Engineer: A lone methionine sits in this site, flanked by helices and a long C-terminal tail. The target is an HTH cro/C1-type domain-containing protein from Prosthecobacter sp., and the design is a 64-residue minibinder.

Target sequence: MPFCYFTLKASRTAVRLRKLVQKGFKIRPVTLGQHLRSRRLVLKLTQVQAAERLNTLREHYERWERDEVAPTASFWPRLIGFLGSYPVAVQTPADQVLMARRIMGLSQFAFGRRIQVIAKNVREWEHGVAKPSPAMLAKVQQLVTDTPVVGLAAV

Starting binder: MPNRLTEEEARELVRLIEEAKKDPEKIPEAHRLAMKLKPKMSPGTWDYIKFIIDVLFQRAAAAQ

Co-folded model of the target and the binder:
């Protein structure tokens, strides 16, 4: 049975959605902000202390925690290091491209330059609109193996 | 479920994976350690580590 679905119907559905978000926040974070908050609390850090670890301002970190703004590509290696994990499933070629780009901390344009494609191709691969060819996926895989492993945090 | 790897466990796994990139004969050792540590990894961390190790196996097989 589906666990997470959204209907745009009346008050009963809205109450269920709020409860699912609350449970996800407590038990299984879903959004980046939920992952950040969960990790920060496990580490027993204030938002000021978490921002210091990420080399950013508290105000910026708060917005990430609230899911009000997405971090720029360059922050992703630090975010993965702080989280001690990569917070997204990696099962499709689209997931692999996105993960590779994020562990490198590159924009779609900069990532495209590394494998000699335009940013539009990278964007379409990441959204599942197009599939990278086997040759392109091999280039992405080569970049992953050339990049130091990140996201394993000590407790 | 958060990662529960110790600093030493994380460092050793990273070291072994980085060695396996240079020496395909080390890939099984990296895989065994990753499997041993899997219960202490978050699902996202496991997916990431498994992806890397699978790529290394695929490349080693292609080089044969």

What are we judging by?

Analyst: Structures and binding effects alike are computed rather than measured. Each round edits the reference, the best design so far, and is compared with it.

Engineer: We begin with Y48L and L56E, in the binder's third helix.

Analyst: Predicted affinity falls. Y48 lay against the target's M99, I103, V149 and V150 and hydrogen-bonded to the V150 backbone, while L56 met target T145. The variant cannot be placed reliably. Leucine lacks tyrosine's reach and hydroxyl, and glutamate adds charge at a nonpolar contact, so either could be responsible.

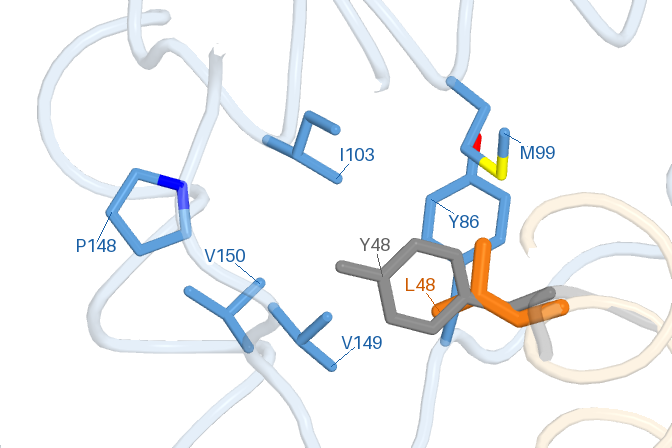
Y48L laid onto the earlier pose, with the old side chain gray, the new one orange and target residues, including M99, I103 and V150, blue. Each close-up shows one of several predicted models, with close polar atoms joined by dashes; the text goes by what most predictions agree on, which may be fewer bonds.

Engineer: What about M1E and L5P, in the N-terminal loop?

Analyst: The pair ranks higher and becomes the reference. M1 had no lasting contact, and E1 just brushes target V42. Proline has no amide hydrogen to donate, and L5's backbone bond to target V155 disappears. Binder R4 gains a bond to the target's L83 backbone, despite nearing the like-charged R39, while N3 loses its bond to target G84. The loop seems to resettle, but neither edit can be credited alone.

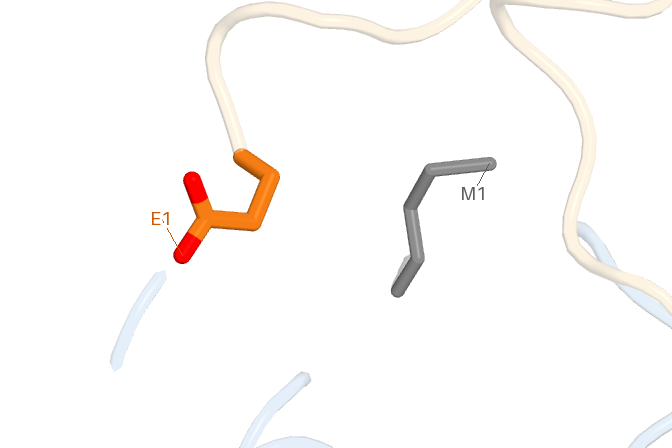
M1E, with the old binder laid onto the new pose and no target residue near enough to draw.

Engineer: And K21E with R59A?

Analyst: Together they are predicted to weaken binding greatly, leaving no dependable pose. K21, in the first helix, hydrogen-bonded to the backbone of target T145 and T147. Lysine can donate to carbonyls at a helix end, and glutamate cannot. That is a plausible cause, though R59, in the third helix, also had light contact with target Q142 and T145.

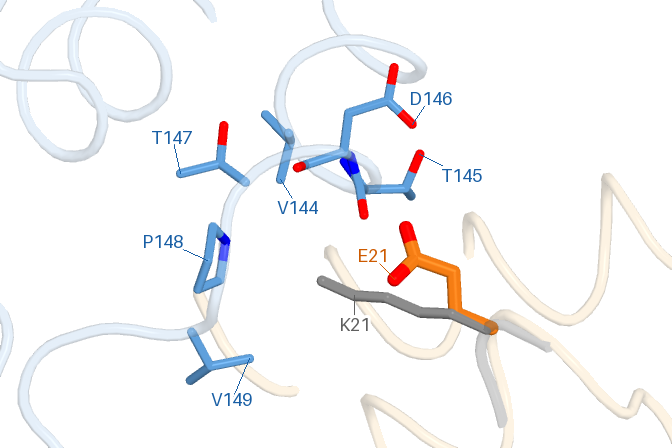
K21E laid onto the earlier pose, beside target T145, D146 and T147.

Engineer: How does D47G fare in the third helix?

Analyst: Predicted affinity rises, and the edit is kept. D47 rested on target V90 and bonded to its backbone, whereas glycine only grazes it. Farther along, binder R59 gains a hydrogen bond to target Q142. Perhaps holding a carboxylate against valine cost more than its bond repaid.

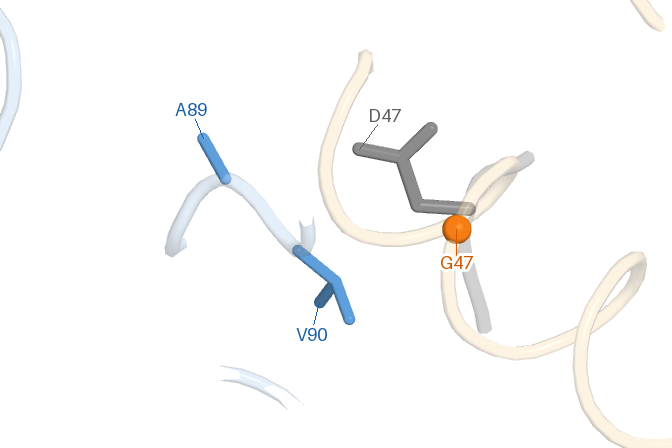
D47G beside target A89 and V90.

Engineer: Next come I27V, V55T and Q58K.

Analyst: This is a better predicted binder, so all three carry forward. Position 27, in the second helix, stays clear of the target. In the third, T55 keeps valine's contacts with target Q141 and T145 and adds Q142, K58 turns a faint contact with Q141 into a hydrogen bond, and R59 gains a salt bridge to target D146. Polar side chains seem to suit this polar face, though their individual shares are unknown.

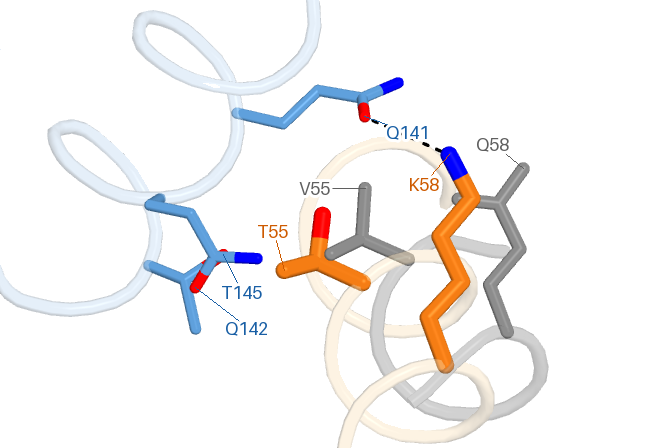
V55T and Q58K with target Q141, Q142 and T145.

Engineer: What does G44S do, near the start of the third helix?

Analyst: It ranks far lower. Glycine skimmed the target loop at Y86, V88, A89 and V90. Serine presses on Y86, and binder S42 loses its bond to that residue's backbone. I infer that even a small side chain disrupts this close approach.

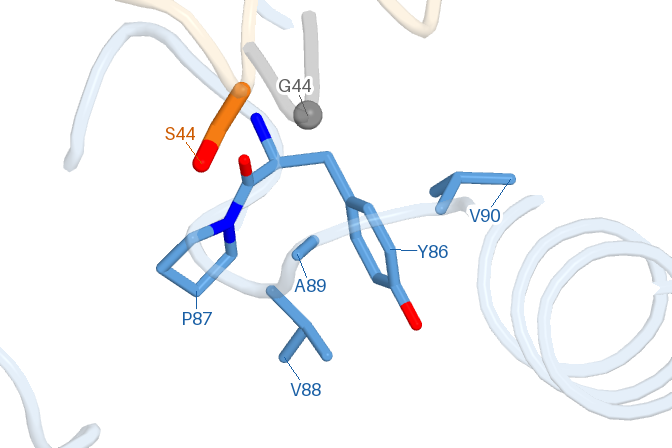
G44S against the target loop from Y86 to V90.

Engineer: And F51Y, midway along that helix?

Analyst: Predicted affinity falls sharply. F51 nestled among target Q96, M99, V140, Q141 and V144. Tyrosine gains a hydrogen bond to the Q141 backbone but loses V140. The partly nonpolar pocket may tolerate the extra bulk and buried hydroxyl poorly.

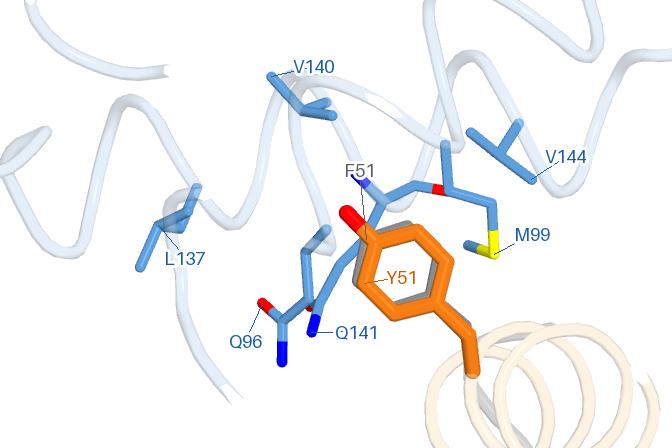
F51Y among target Q96, M99, V140, Q141 and V144.

Engineer: Suppose we combine R4K and G44K.

Analyst: That is computed to be highly unfavorable, and the binder finds no reliable placement. R4 bonded to the backbone of target L83 and G84, which lysine may bridge less well. A long side chain at 44 would probably crowd the target loop, but this round cannot separate the effects.

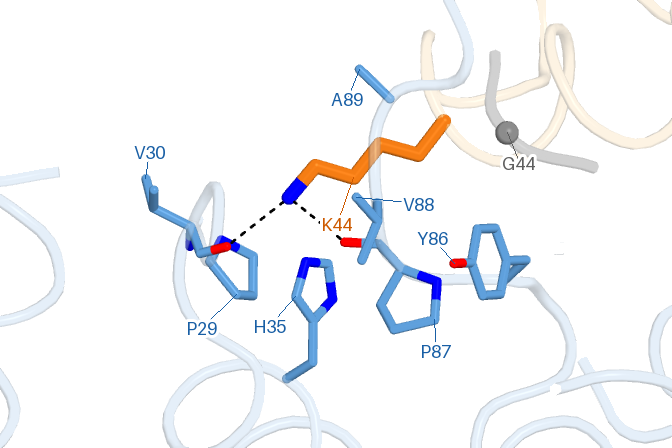
G44K near target H35, Y86, P87 and V88.

Engineer: What happens with V14E, R15A and K58M?

Analyst: They make a much poorer predicted binder. In the first helix, V14 touched target V149. E14 keeps that, reaches L152 and A153 and bonds to their backbone. Position 15 has no stable contact either way, and M58 gives up the bond to target Q141. Charge against the nonpolar tail, or that lost bond, may outweigh the added contacts.

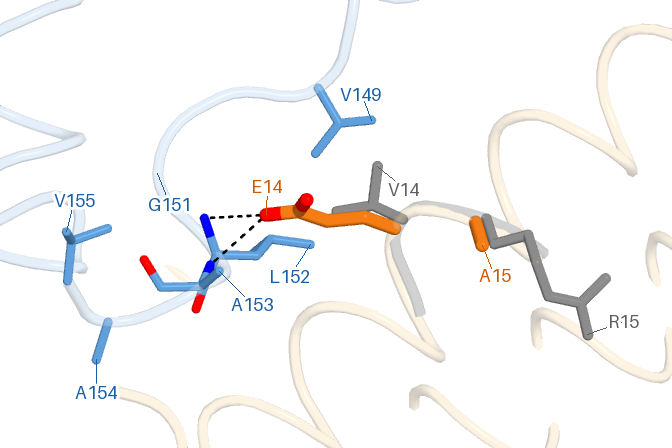
V14E and R15A by the target tail, including V149, L152 and A153.

Engineer: Now V14A together with G44S?

Analyst: Predicted affinity drops steeply. Serine at 44 was already costly alone, but here the pose becomes uncertain too. Alanine may be too short to cover target V149 as V14 did, although that edit is not isolated.

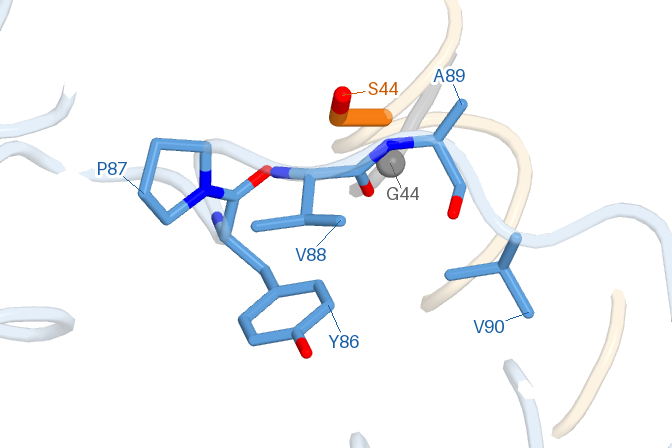
G44S beside target Y86, V88, A89 and V90.

Engineer: How about R15H, G44T and R59H?

Analyst: The trio ranks far below the reference, with no trustworthy pose. R15 had no regular partner, but R59 bonded to target Q142, lay against T145 and paired with D146. Histidine is shorter and mostly neutral, so it probably cannot do the same. Threonine also puts a branched side chain where serine already fared badly.

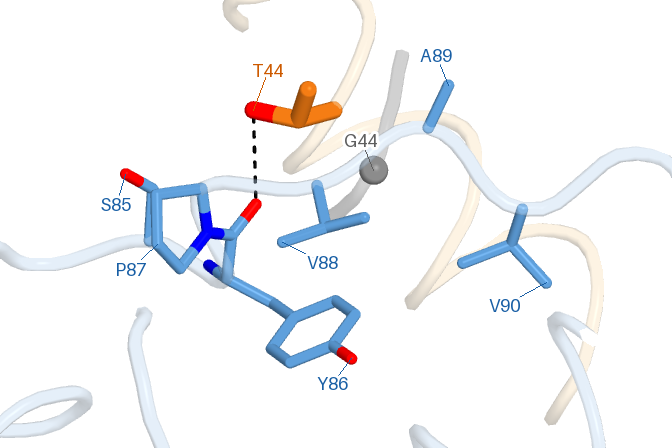
G44T by the target loop from S85 to V90.

Engineer: What of E7D, in the first helix?

Analyst: Predicted affinity is essentially unchanged, so E7 stays. Glutamate grazed target A153, and the shorter aspartate hydrogen-bonds to the A154 backbone. A bond near the tail's tip, which is probably mobile, seems to be worth little.

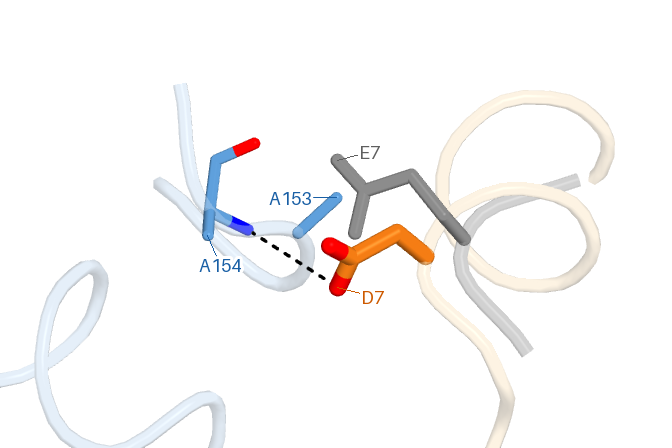
E7D near target A153 and A154.

Engineer: Take E1P, E18W and K58R.

Analyst: These are predicted to weaken binding. E1, by now resting on target V42, loses that contact as proline. E18, in the first helix, bonded to the target's V149 backbone, while tryptophan finds no lasting partner. R58 preserves the bond to target Q141, so the other edits are the likelier causes.

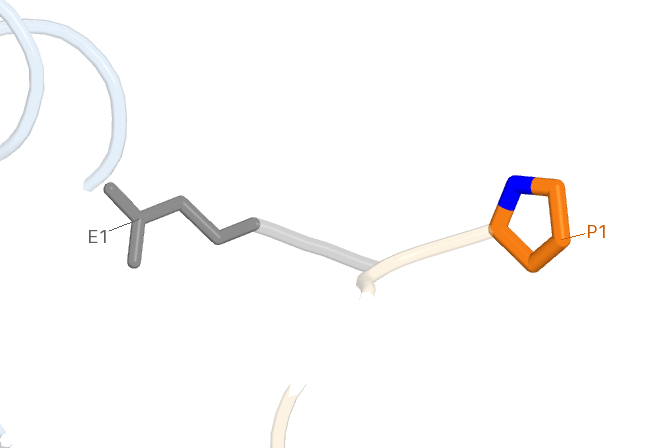
E1P, with the old binder laid onto the new pose and no target residue within drawing range.

Engineer: And I52T with K58S, both in the third helix?

Analyst: The variant ranks much lower. I52 lightly touched target V144, T145 and V149. Threonine no longer reaches V149, and S58 loses the bond to Q141. Reduced nonpolar cover could matter as well as the lost bond, as could poorer packing within the binder.

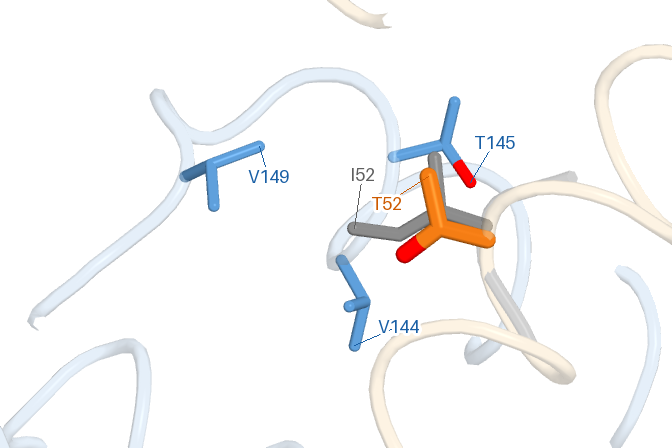
I52T with target V144, T145 and V149.

Engineer: What does L13W bring to the first helix?

Analyst: Lower predicted affinity. L13 has no persistent target contact in the reference, while tryptophan meets target V149 and L152, and binder T55 gains a bond to T145. Those gains do not explain the decline, though the large ring might strain the fit.

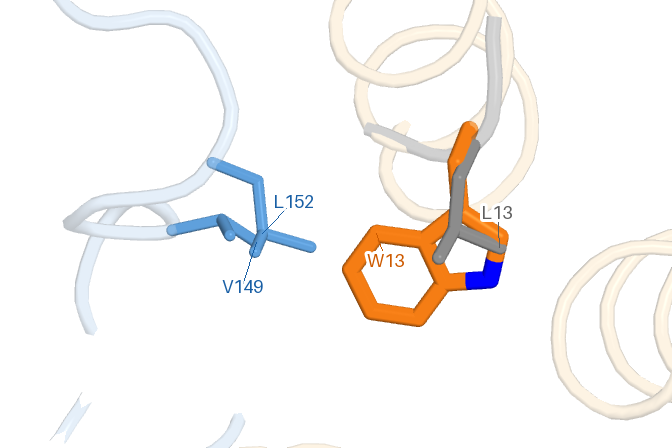
L13W beside target V149 and L152.

Engineer: Back in the third helix, how does F51I compare?

Analyst: It is computed to be favorable and becomes the reference. Isoleucine keeps target Q96, Q141 and V144 but gives up M99 and V140. Binder I52 settles against target T145 and T55 hydrogen-bonds to it, while K58 loses its bond to Q141. Given the tyrosine result, a compact nonpolar side chain may let the helix seat better.

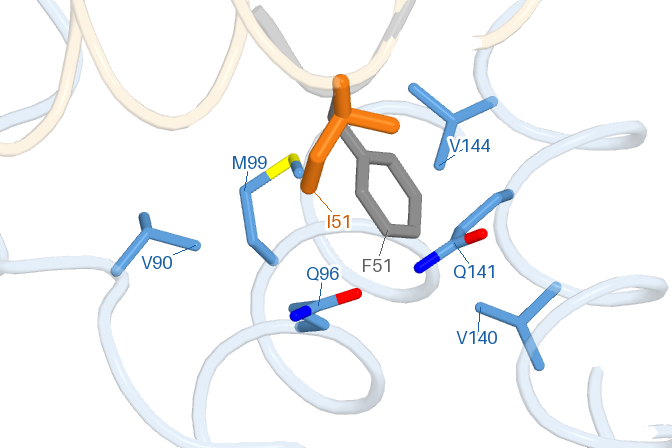
F51I among target V90, Q96, M99, V140, Q141 and V144.

Engineer: And A10L, in the first helix?

Analyst: It ranks about level, so alanine remains. A10 touched target L152 and A153. Leucine keeps only L152, while binder Y48 regains contact with target V149. The added bulk appears to trade contacts without net benefit.

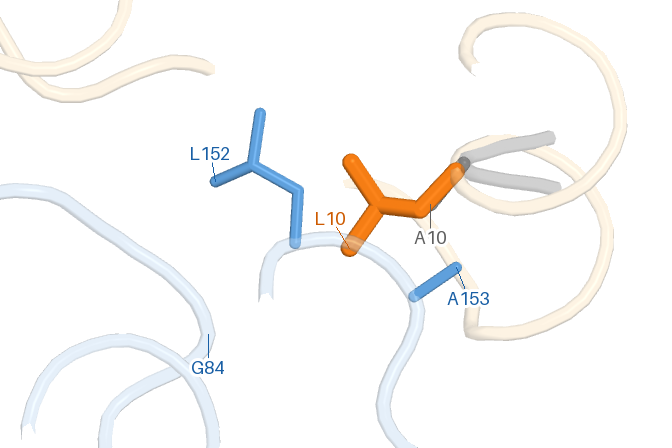
A10L near target G84, L152 and A153.

Engineer: Which design comes out best overall?

Analyst: The one carrying M1E, L5P, I27V, D47G, F51I, V55T and Q58K. It ranks far above the start, and its interface is predicted with confidence.

Final binder: EPNRPTEEEARELVRLIEEAKKDPEKVPEAHRLAMKLKPKMSPGTWGYIKIIIDTLFKRAAAAQ

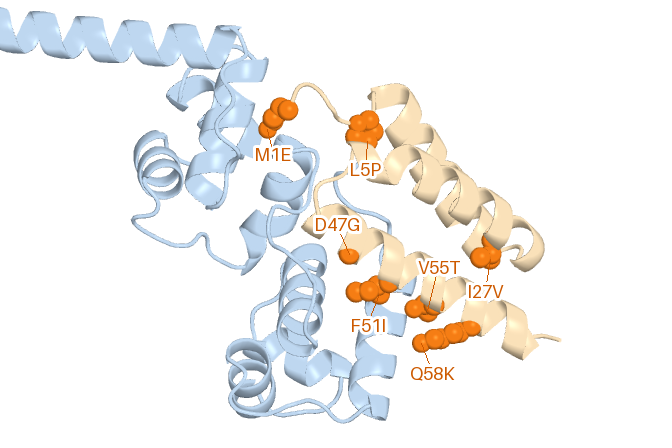
The final complex, with the target pale blue, the binder pale orange and side chains that differ from the start as orange spheres.

Engineer: So what does this target want from a binder?

Analyst: The predictions favor a nonpolar center with polar edges. Binder Y48 covers target M99, I103 and V144, with compact hydrophobic I51 and I52 alongside. A10, V14 and I49 offer modest nonpolar side chains to the tail around target V149 and L152. At the edges, R4, E18 and K21 bond to target backbone, while T55 and the long, positive R59 engage target Q142, T145 and D146. Support for many of these comes only from contacts or combined edits, and K58's bond to Q141 does not persist.

By the target loop from Y86 to V90, the predictions favor glycine at binder position 44, and glycine over aspartate at 47. They argue against tyrosine at 51, tryptophan at 13 and, less directly, acidic residues at 14 or 21. Extra contacts alone do not ensure higher predicted affinity.